Engineer: The target is a DNA-binding FrmR family transcriptional regulator from Bacillota.

Target sequence: MAEINEQICLDPKTKEEIMTRLKRAEGQLRGIQKMLEEERSCQDLIIQLAAVKAAVSQTALAVLSHQLVHCLKTEICDGRPVDQVLEKFQEIFKKLS

Starting minibinder sequence: MNYEAMTVEELEEELERRGEEAERRAEDPRDRKTLRRLKTLKDRLAMDANLEDDPIERREKLAEVYEVMLLALEQIERRIERKRRAAAA

Folding the sequences together gives this model.
């Protein structure tokens, strides 16, 4: 079963949290564009790009973690073998590293 | 066990204690591997929950993680016990 890959069904609170993180990352990117226009040093630019990369990665982790907790609870309560559930989720976490 | 009435700290301690006991009782290497995978998943999910700035929401997220991990551990515990009883017969 690939529920985590087939559909993202986020409750309104979690969706708003994700949107807020995305909006923050968008603002950071706009700031980096301005730094480029102002001919800031490459070091300054790289540091800010790394911060945006981290913020986006944390956002992806939040989406995944919310979905995994929900799916794991559902599958365990439905009696699915925990080994299959764990293997599936480990594969997904591997892709995020 | 009524996990909903337990604090985050109680849930974490219970998960740790029972996970260690299950590891000691597991005779099948596949079960020991499954227990290690469960611990790894718990650590990663708890890491994300701890990024939440609101302390009330952070505790709620952690409690949900630990409760789900305990439900998964219960399934593994029952399997380990069944195997131990079969070996003793």
């Amino acid at each position: 079963m690939a529920e985590i890959n087939e559909q993202i069904c986020l409750d309104p609170k979690t969706k708003e949290e994700i949107m807020t993180r995305l909006k923050r990352a968008e603002g950071q990117l706009r700031g980096i564009q301005k730094m480029l226009e102002e001919e800031r040093s490459c070091q300054d630019l790289i540091i800010q790009l790394a911060a945006v990369k981290a913020a986006v990665s944390q956002t992806a982790l939040a989406v995944l973690s919310h979905q995994l907790v929900h799916c794991l609870k559902t599958e365990i309560c439905d009696g699915r073998p925990v080994d299959q559930v764990l293997e599936k989720f480990q594969e997904i976490f591997k892709k995020l590293s | 066990m009524n996990y909903e009435a337990m604090t985050v700290e109680e849930l974490e301690e219970e998960l740790e204690r029972r996970g260690e006991e299950a590891e000691r009782r597991a005779e099948d290497p596949r079960d020991r591997k499954t227990l290690r995978r469960l611990k790894t998943l718990k650590d990663r999910l708890a890491m994300d929950a701890n990024l939440e700035d609101d302390p009330i929401e952070r505790r709620e997220k952690l409690a949900e993680v630990y409760e789900v991990m305990l439900l998964a551990l219960e399934q593994i515990e029952r399997r380990i016990e069944r195997k131990r009883r079969a070996a003793a017969a």

Analyst: All structures and binding outcomes here are computed predictions, not measurements.

Engineer: Would you estimate that L38P/I76W strengthens, weakens or preserves binding?

Analyst: It greatly weakens predicted binding, so the starting design stays. Binder L38 in helix 2 originally rests against target L86, and binder I76 in helix 3 against target V82. The variant cannot be placed reliably on the target. Proline may disrupt the helix, or tryptophan may be too bulky.

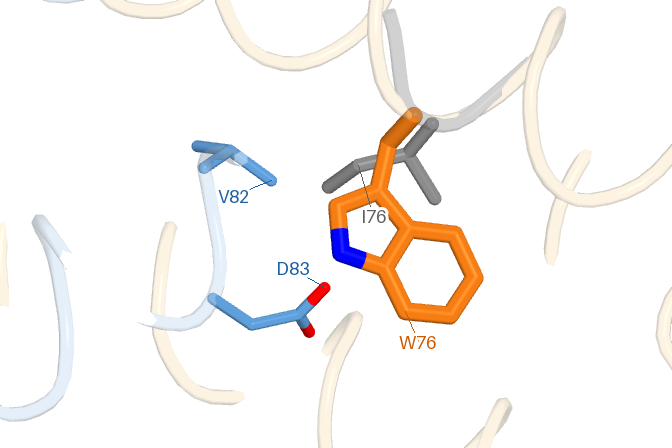
I76W laid onto the starting pose near target V82 and D83, with the old side chain gray, the new one orange and target residues blue. Throughout, dashed lines are the polar contacts of just the one model drawn; the discussion ignores those that don't recur across predictions.

Engineer: How does E57R compare with the starting design?

Analyst: It probably matches it, and is not kept. This helix 3 position trades a salt bridge with target K13 for a hydrogen bond to target T14 while still touching K13, which may be an even exchange.

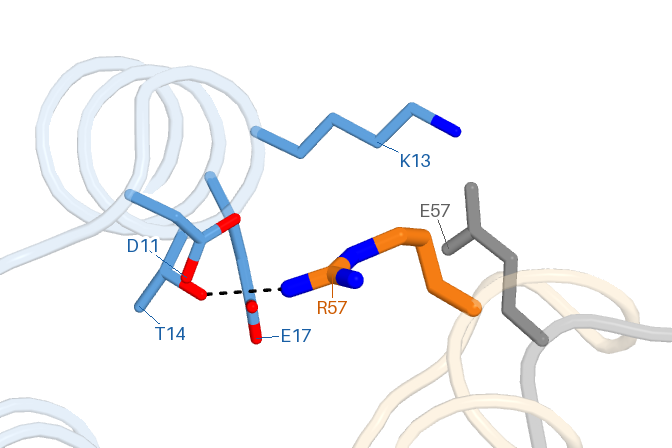
E57R beside target D11, K13, T14 and E17.

Engineer: Does T34Y/L38M/R44A outperform the starting design?

Analyst: No, it is predicted to do far worse. The original helix 2 residues hydrogen-bond to target D83 and touch target L86 and F93, respectively. No dependable binding arrangement emerges for the variant, so contacts cannot tell us which change is responsible.

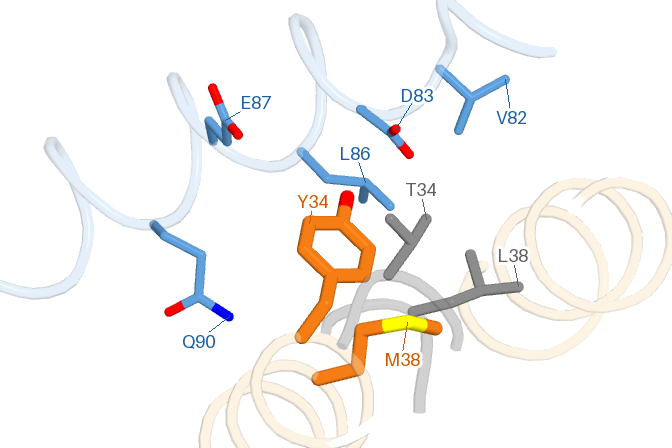
T34Y/L38M near target D83, L86 and Q90.

Engineer: What is the expected outcome of E4V/D48A?

Analyst: Likely improved, making this the best design so far. Binder position 4, in a loop, has no lasting target contact either way. In helix 2, binder D48 lies against target S65, whereas A48 meets target L61. Removing a charge beside that leucine may help, though neither change is tried alone. Elsewhere, binder R37 gains a salt bridge with target E87, and binder L41 loses contact with target L86 and F93.

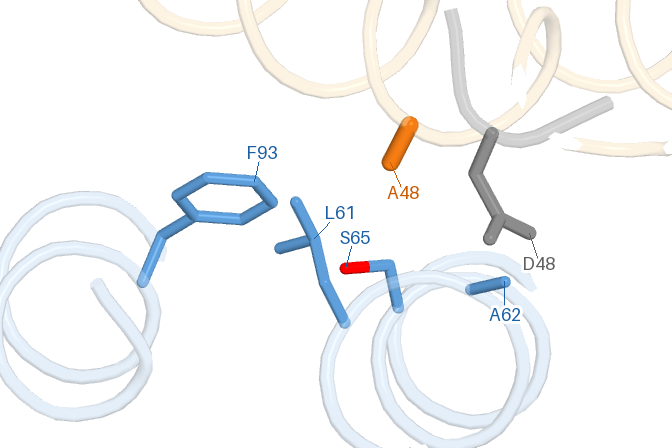
D48A among target L61, A62, S65 and F93.

Engineer: Does adding K61R improve binding?

Analyst: No, predicted binding is on a par, so lysine stays. In helix 3, arginine replaces the salt bridge to target E17 with a hydrogen bond to the backbone of target A62, perhaps compensating for it. Both side chains touch target H66.

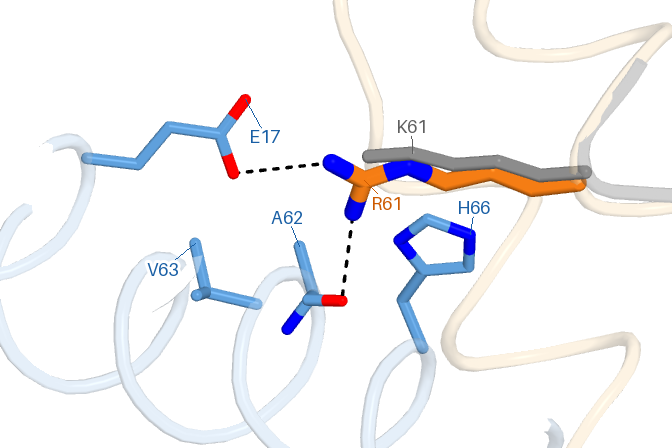
K61R near target E17, A62 and H66.

Engineer: Where does R37K/L38W land relative to the best design so far?

Analyst: Below it, by prediction. Lysine keeps the salt bridge with target E87 and touches target Q90, but tryptophan only grazes target L86, where leucine sits snugly. Poorer hydrophobic packing is a plausible cause.

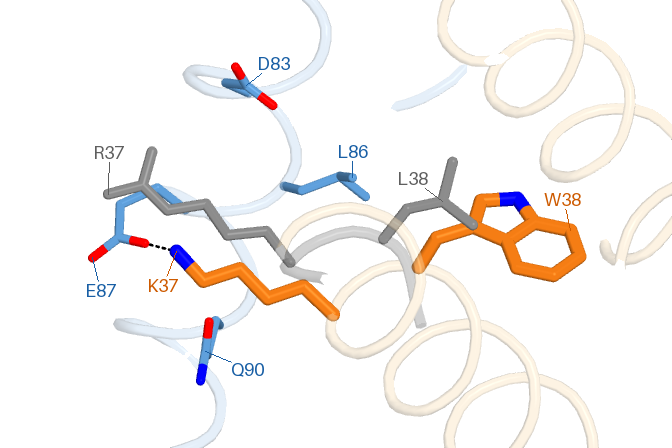
R37K/L38W beside target L86, E87 and Q90.

Engineer: Does L41A strengthen, weaken or preserve binding?

Analyst: It strengthens it, by this estimate, and is carried forward. Binder L41 in helix 2 contacts target F89, while alanine just brushes target L68 and L86. Some contacts elsewhere disappear, but binder R37 gains packing against target L86 and a hydrogen bond to target Q90. A smaller side chain may let the helix settle more favorably.

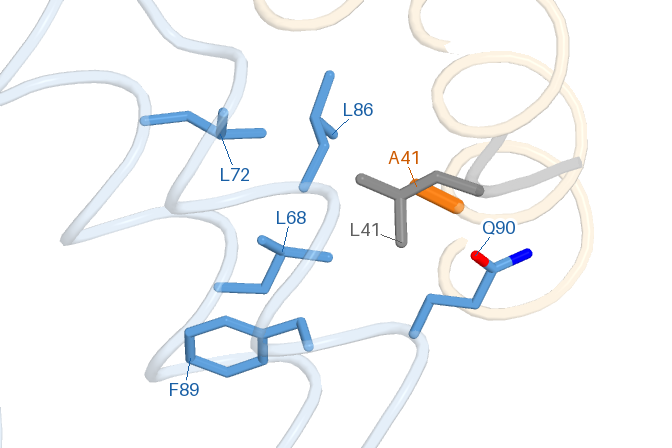
L41A among target L68, L86, F89 and Q90.

Engineer: How does M47R affect this binder?

Analyst: It probably matches the best design so far, which stays. Arginine in helix 2 lies against target L61, which methionine hardly reaches, but the closer contact brings no clear predicted benefit.

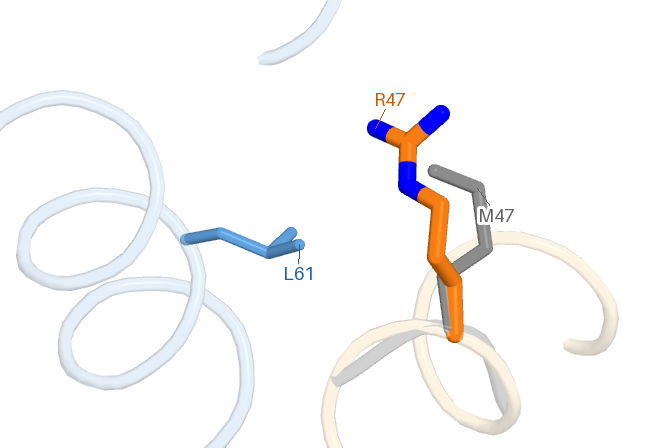
M47R beside target L61.

Engineer: Does L38I/A48V outperform the best design so far?

Analyst: No, they are predicted to perform alike, and neither change is kept. Isoleucine preserves contact with target L86, and valine touches target S65 as well as L61. Binder L45 and L51 lose packing against target V69 and R21, respectively. These modest aliphatic swaps seem tolerated together.

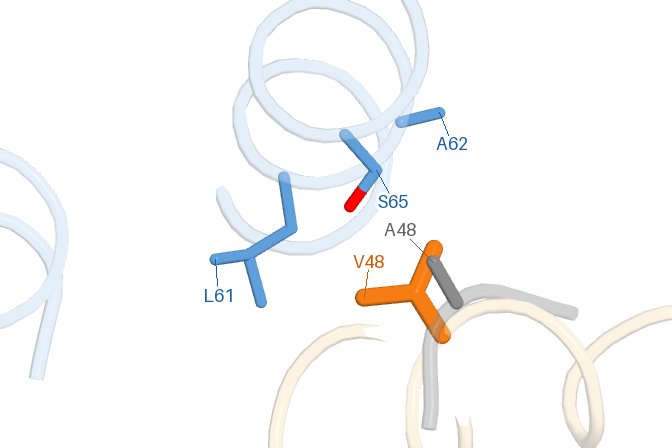
A48V near target L61, A62 and S65.

Engineer: What should we expect from E64M/V68Q?

Analyst: Severely impaired binding is predicted, with no trustworthy placement on the target. In helix 3, binder E64 normally touches target V69 and forms a salt bridge with target K73, while binder V68 nestles against target L72 and K73. Methionine removes the charge and glutamine makes a hydrophobic contact polar, so either could be costly.

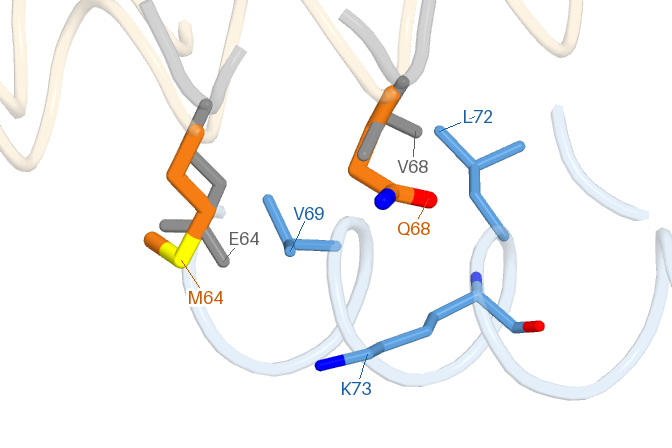
E64M/V68Q beside target V69, L72 and K73.

Engineer: Does R44Y/L45A/M47R improve on the best design so far?

Analyst: Yes, predicted binding improves, and all three changes carry forward. Binder Y44 keeps arginine's contact with target F93 and adds L61, a hydrophobic pair that should suit an aromatic ring. Binder A45 gives up leucine's packing against target S65, L68 and V69, only skimming S65. Binder R47 meets target L61, and binder M69 gains contact with target L72. Since M47R alone makes little difference, the gain probably involves position 44, 45 or both.

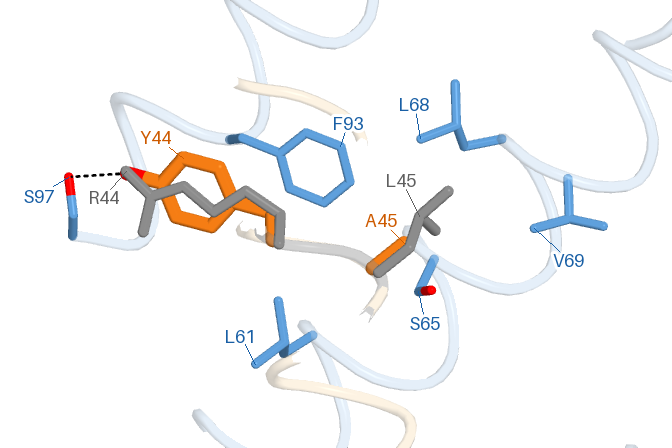
R44Y/L45A among target L61, S65, L68, V69 and F93.

Engineer: Where does A41F/Y44F/E64D land against that design?

Analyst: Below it, in the prediction. Binder F41 reaches target L68, L86, F89 and Q90, and binder F44 adds target L64, S65 and L68. Binder D64 keeps the salt bridge with target K73 but loses glutamate's packing against V69 and K73. The rings' broader contact is not enough: bulk at 41, the missing hydroxyl at 44 or the shorter acid could each hurt.

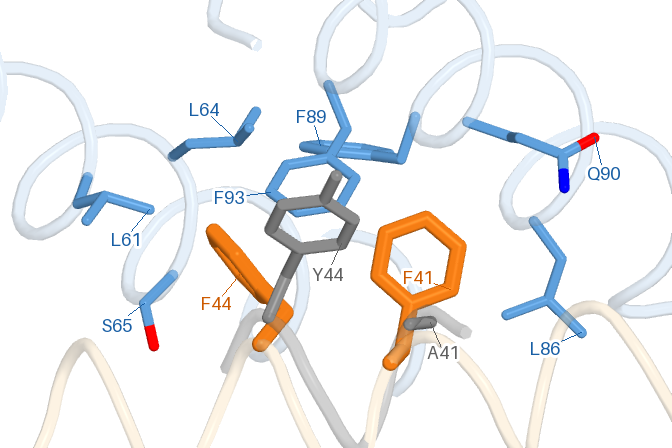
A41F/Y44F near target L61, L86, F89 and F93.

Engineer: Would R37N strengthen, weaken or preserve binding?

Analyst: It preserves it, by this estimate, and arginine stays. Asparagine still touches target L86 and Q90, but loses the salt bridge to E87 and the hydrogen bond to Q90. Binder K33 pairs with target E87 instead, possibly making up the loss.

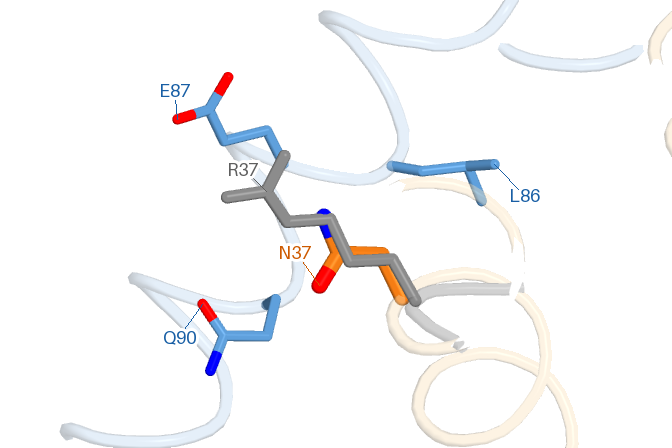
R37N beside target L86, E87 and Q90.

Engineer: How does A48E/E64Y compare with the best design so far?

Analyst: It probably underperforms. Binder E48 leaves target L61 for A62 and S65 and forms a salt bridge with target R21. Binder Y64 still touches target V69 but loses K73, and binder L51 parts from target Q58. The new charge pair apparently cannot offset what is lost.

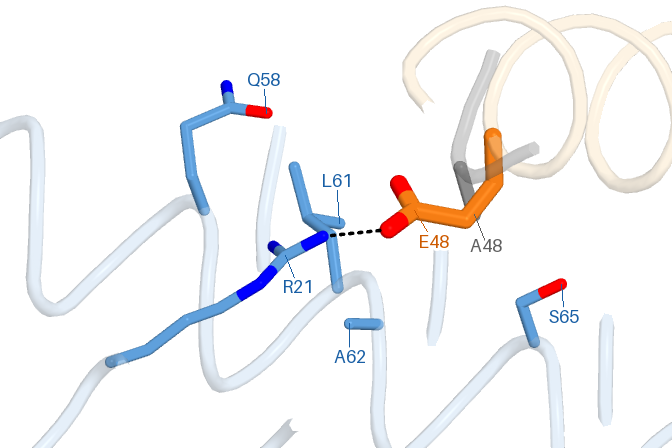
A48E among target R21, Q58, L61, A62 and S65.

Engineer: Does R47T/A48P/V68P outperform the best design so far?

Analyst: No, it is predicted to underperform. Binder T47 scarcely reaches target L61, binder P48 touches target L61 and A62, and binder P68 exchanges target L72 for V69. Binder Y44 and E64 also lose packing. Proline lacks the backbone hydrogen that a helix needs, so it may distort both binding helices.

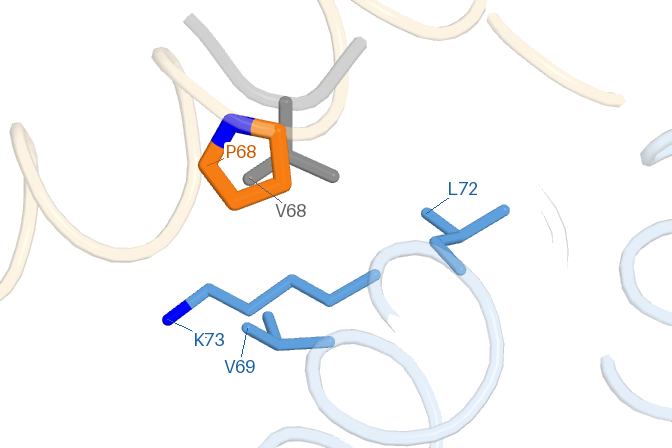
V68P beside target V69, L72 and K73.

Engineer: What is the expected outcome of L38F/A45I/Q75N?

Analyst: Likely impaired, by a large margin. Binder F38 retains contact with target L86, and binder I45 reaches target L68 and V69. In helix 3, binder N75 keeps the hydrogen bonds to the backbone of target R80 and V82 but loses contact with P81. Packing by binder E64 and M69 also disappears, suggesting that the changes together shift how helix 3 sits.

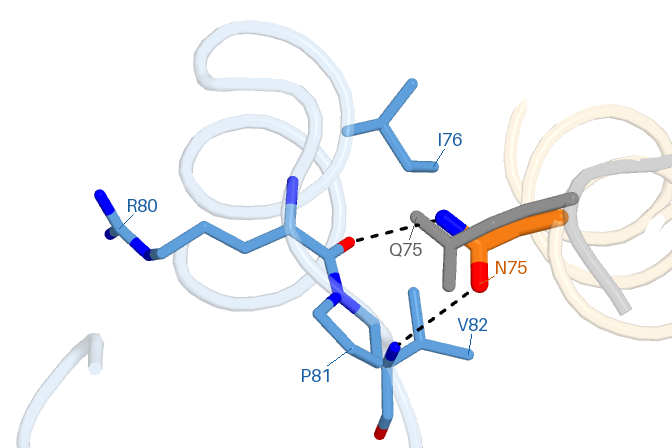
Q75N near target I76, R80, P81 and V82.

Engineer: Does A41M/V68Y/R79K improve binding?

Analyst: No, predicted binding declines. Binder M41 spreads across target L68, L86, F89, Q90 and F93, while binder Y68 trades target L72 for V69. Binder K79 preserves the salt bridge with target D83. Extra bulk at 41 or 68 may spoil the fit, as binder E64 also loses packing against target K73.

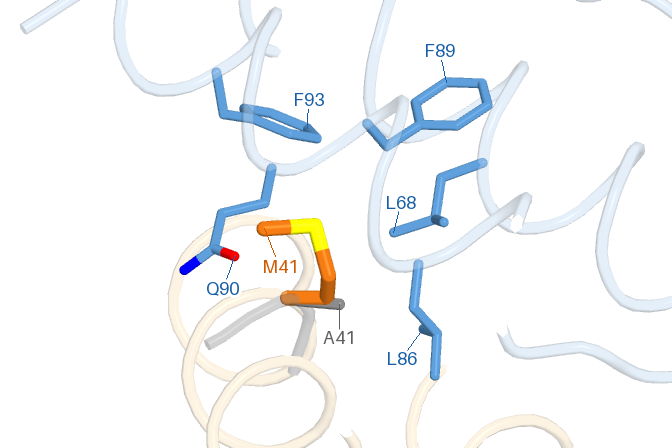
A41M among target L68, L86, F89, Q90 and F93.

Engineer: Where does R37Q land relative to the best design so far?

Analyst: On par, as modelled, so it is not adopted. Glutamine still lies against target L86, E87 and Q90 without arginine's salt bridge or hydrogen bond. As with R37N, the charge here seems dispensable.

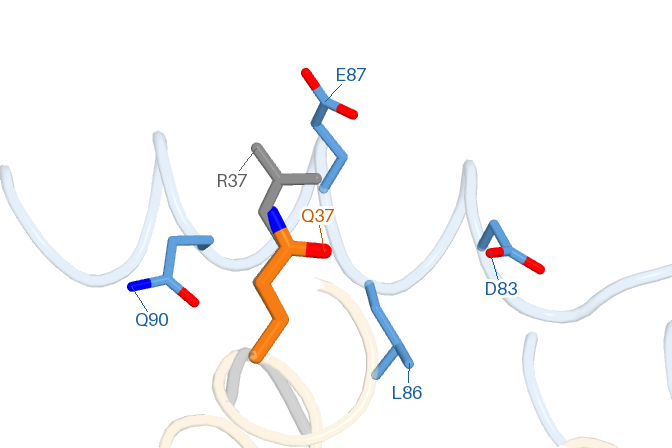
R37Q beside target D83, L86, E87 and Q90.

Engineer: Which design is best overall?

Analyst: The one carrying E4V/L41A/R44Y/L45A/M47R/D48A. It is predicted to bind far better than the start, and its interface is modelled with confidence.

Final sequence: MNYVAMTVEELEEELERRGEEAERRAEDPRDRKTLRRLKTAKDYAARAANLEDDPIERREKLAEVYEVMLLALEQIERRIERKRRAAAA

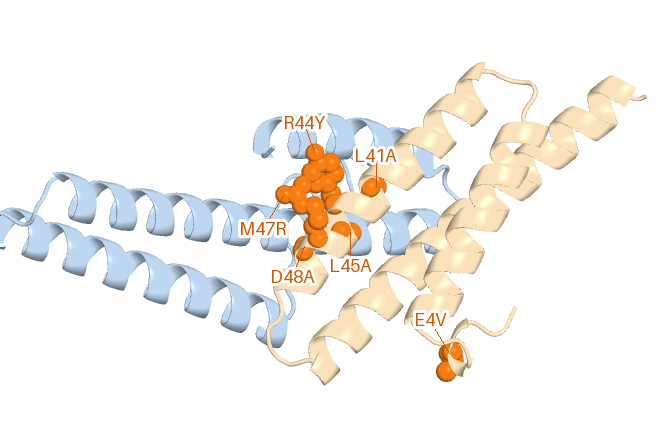
The final complex, with the target pale blue, the binder pale orange and side chains that differ from the start as orange spheres.

Engineer: What does this target want from a binder?

Analyst: On binder helix 2, the predictions favor a medium aliphatic residue at 38 against target L86, tyrosine at 44 across target L61 and F93, and small side chains at 41, 45 and 48. Only alanine at 41 shows its benefit in isolation. Binder T34 supplies a hydrogen bond to target D83, while binder positions 37 and 47, like 57 and 61 on helix 3, tolerate the single changes tried.

On helix 3, they favor keeping glutamate at 64 against target V69 and K73, with hydrophobic V68 and M69 against target L72. Binder A72 and I76 cover target V82, binder Q75 hydrogen-bonds to the backbone of target R80 and V82, and a positive charge at 79 pairs with target D83.

They disfavor variants with proline in these helices, aromatic residues at 38, large side chains at 41, or replacements for binder E64 and V68, though most of that evidence comes from combined changes. Avoid adding bulk simply to gain contacts, since predicted binding to this target can improve when a side chain shrinks.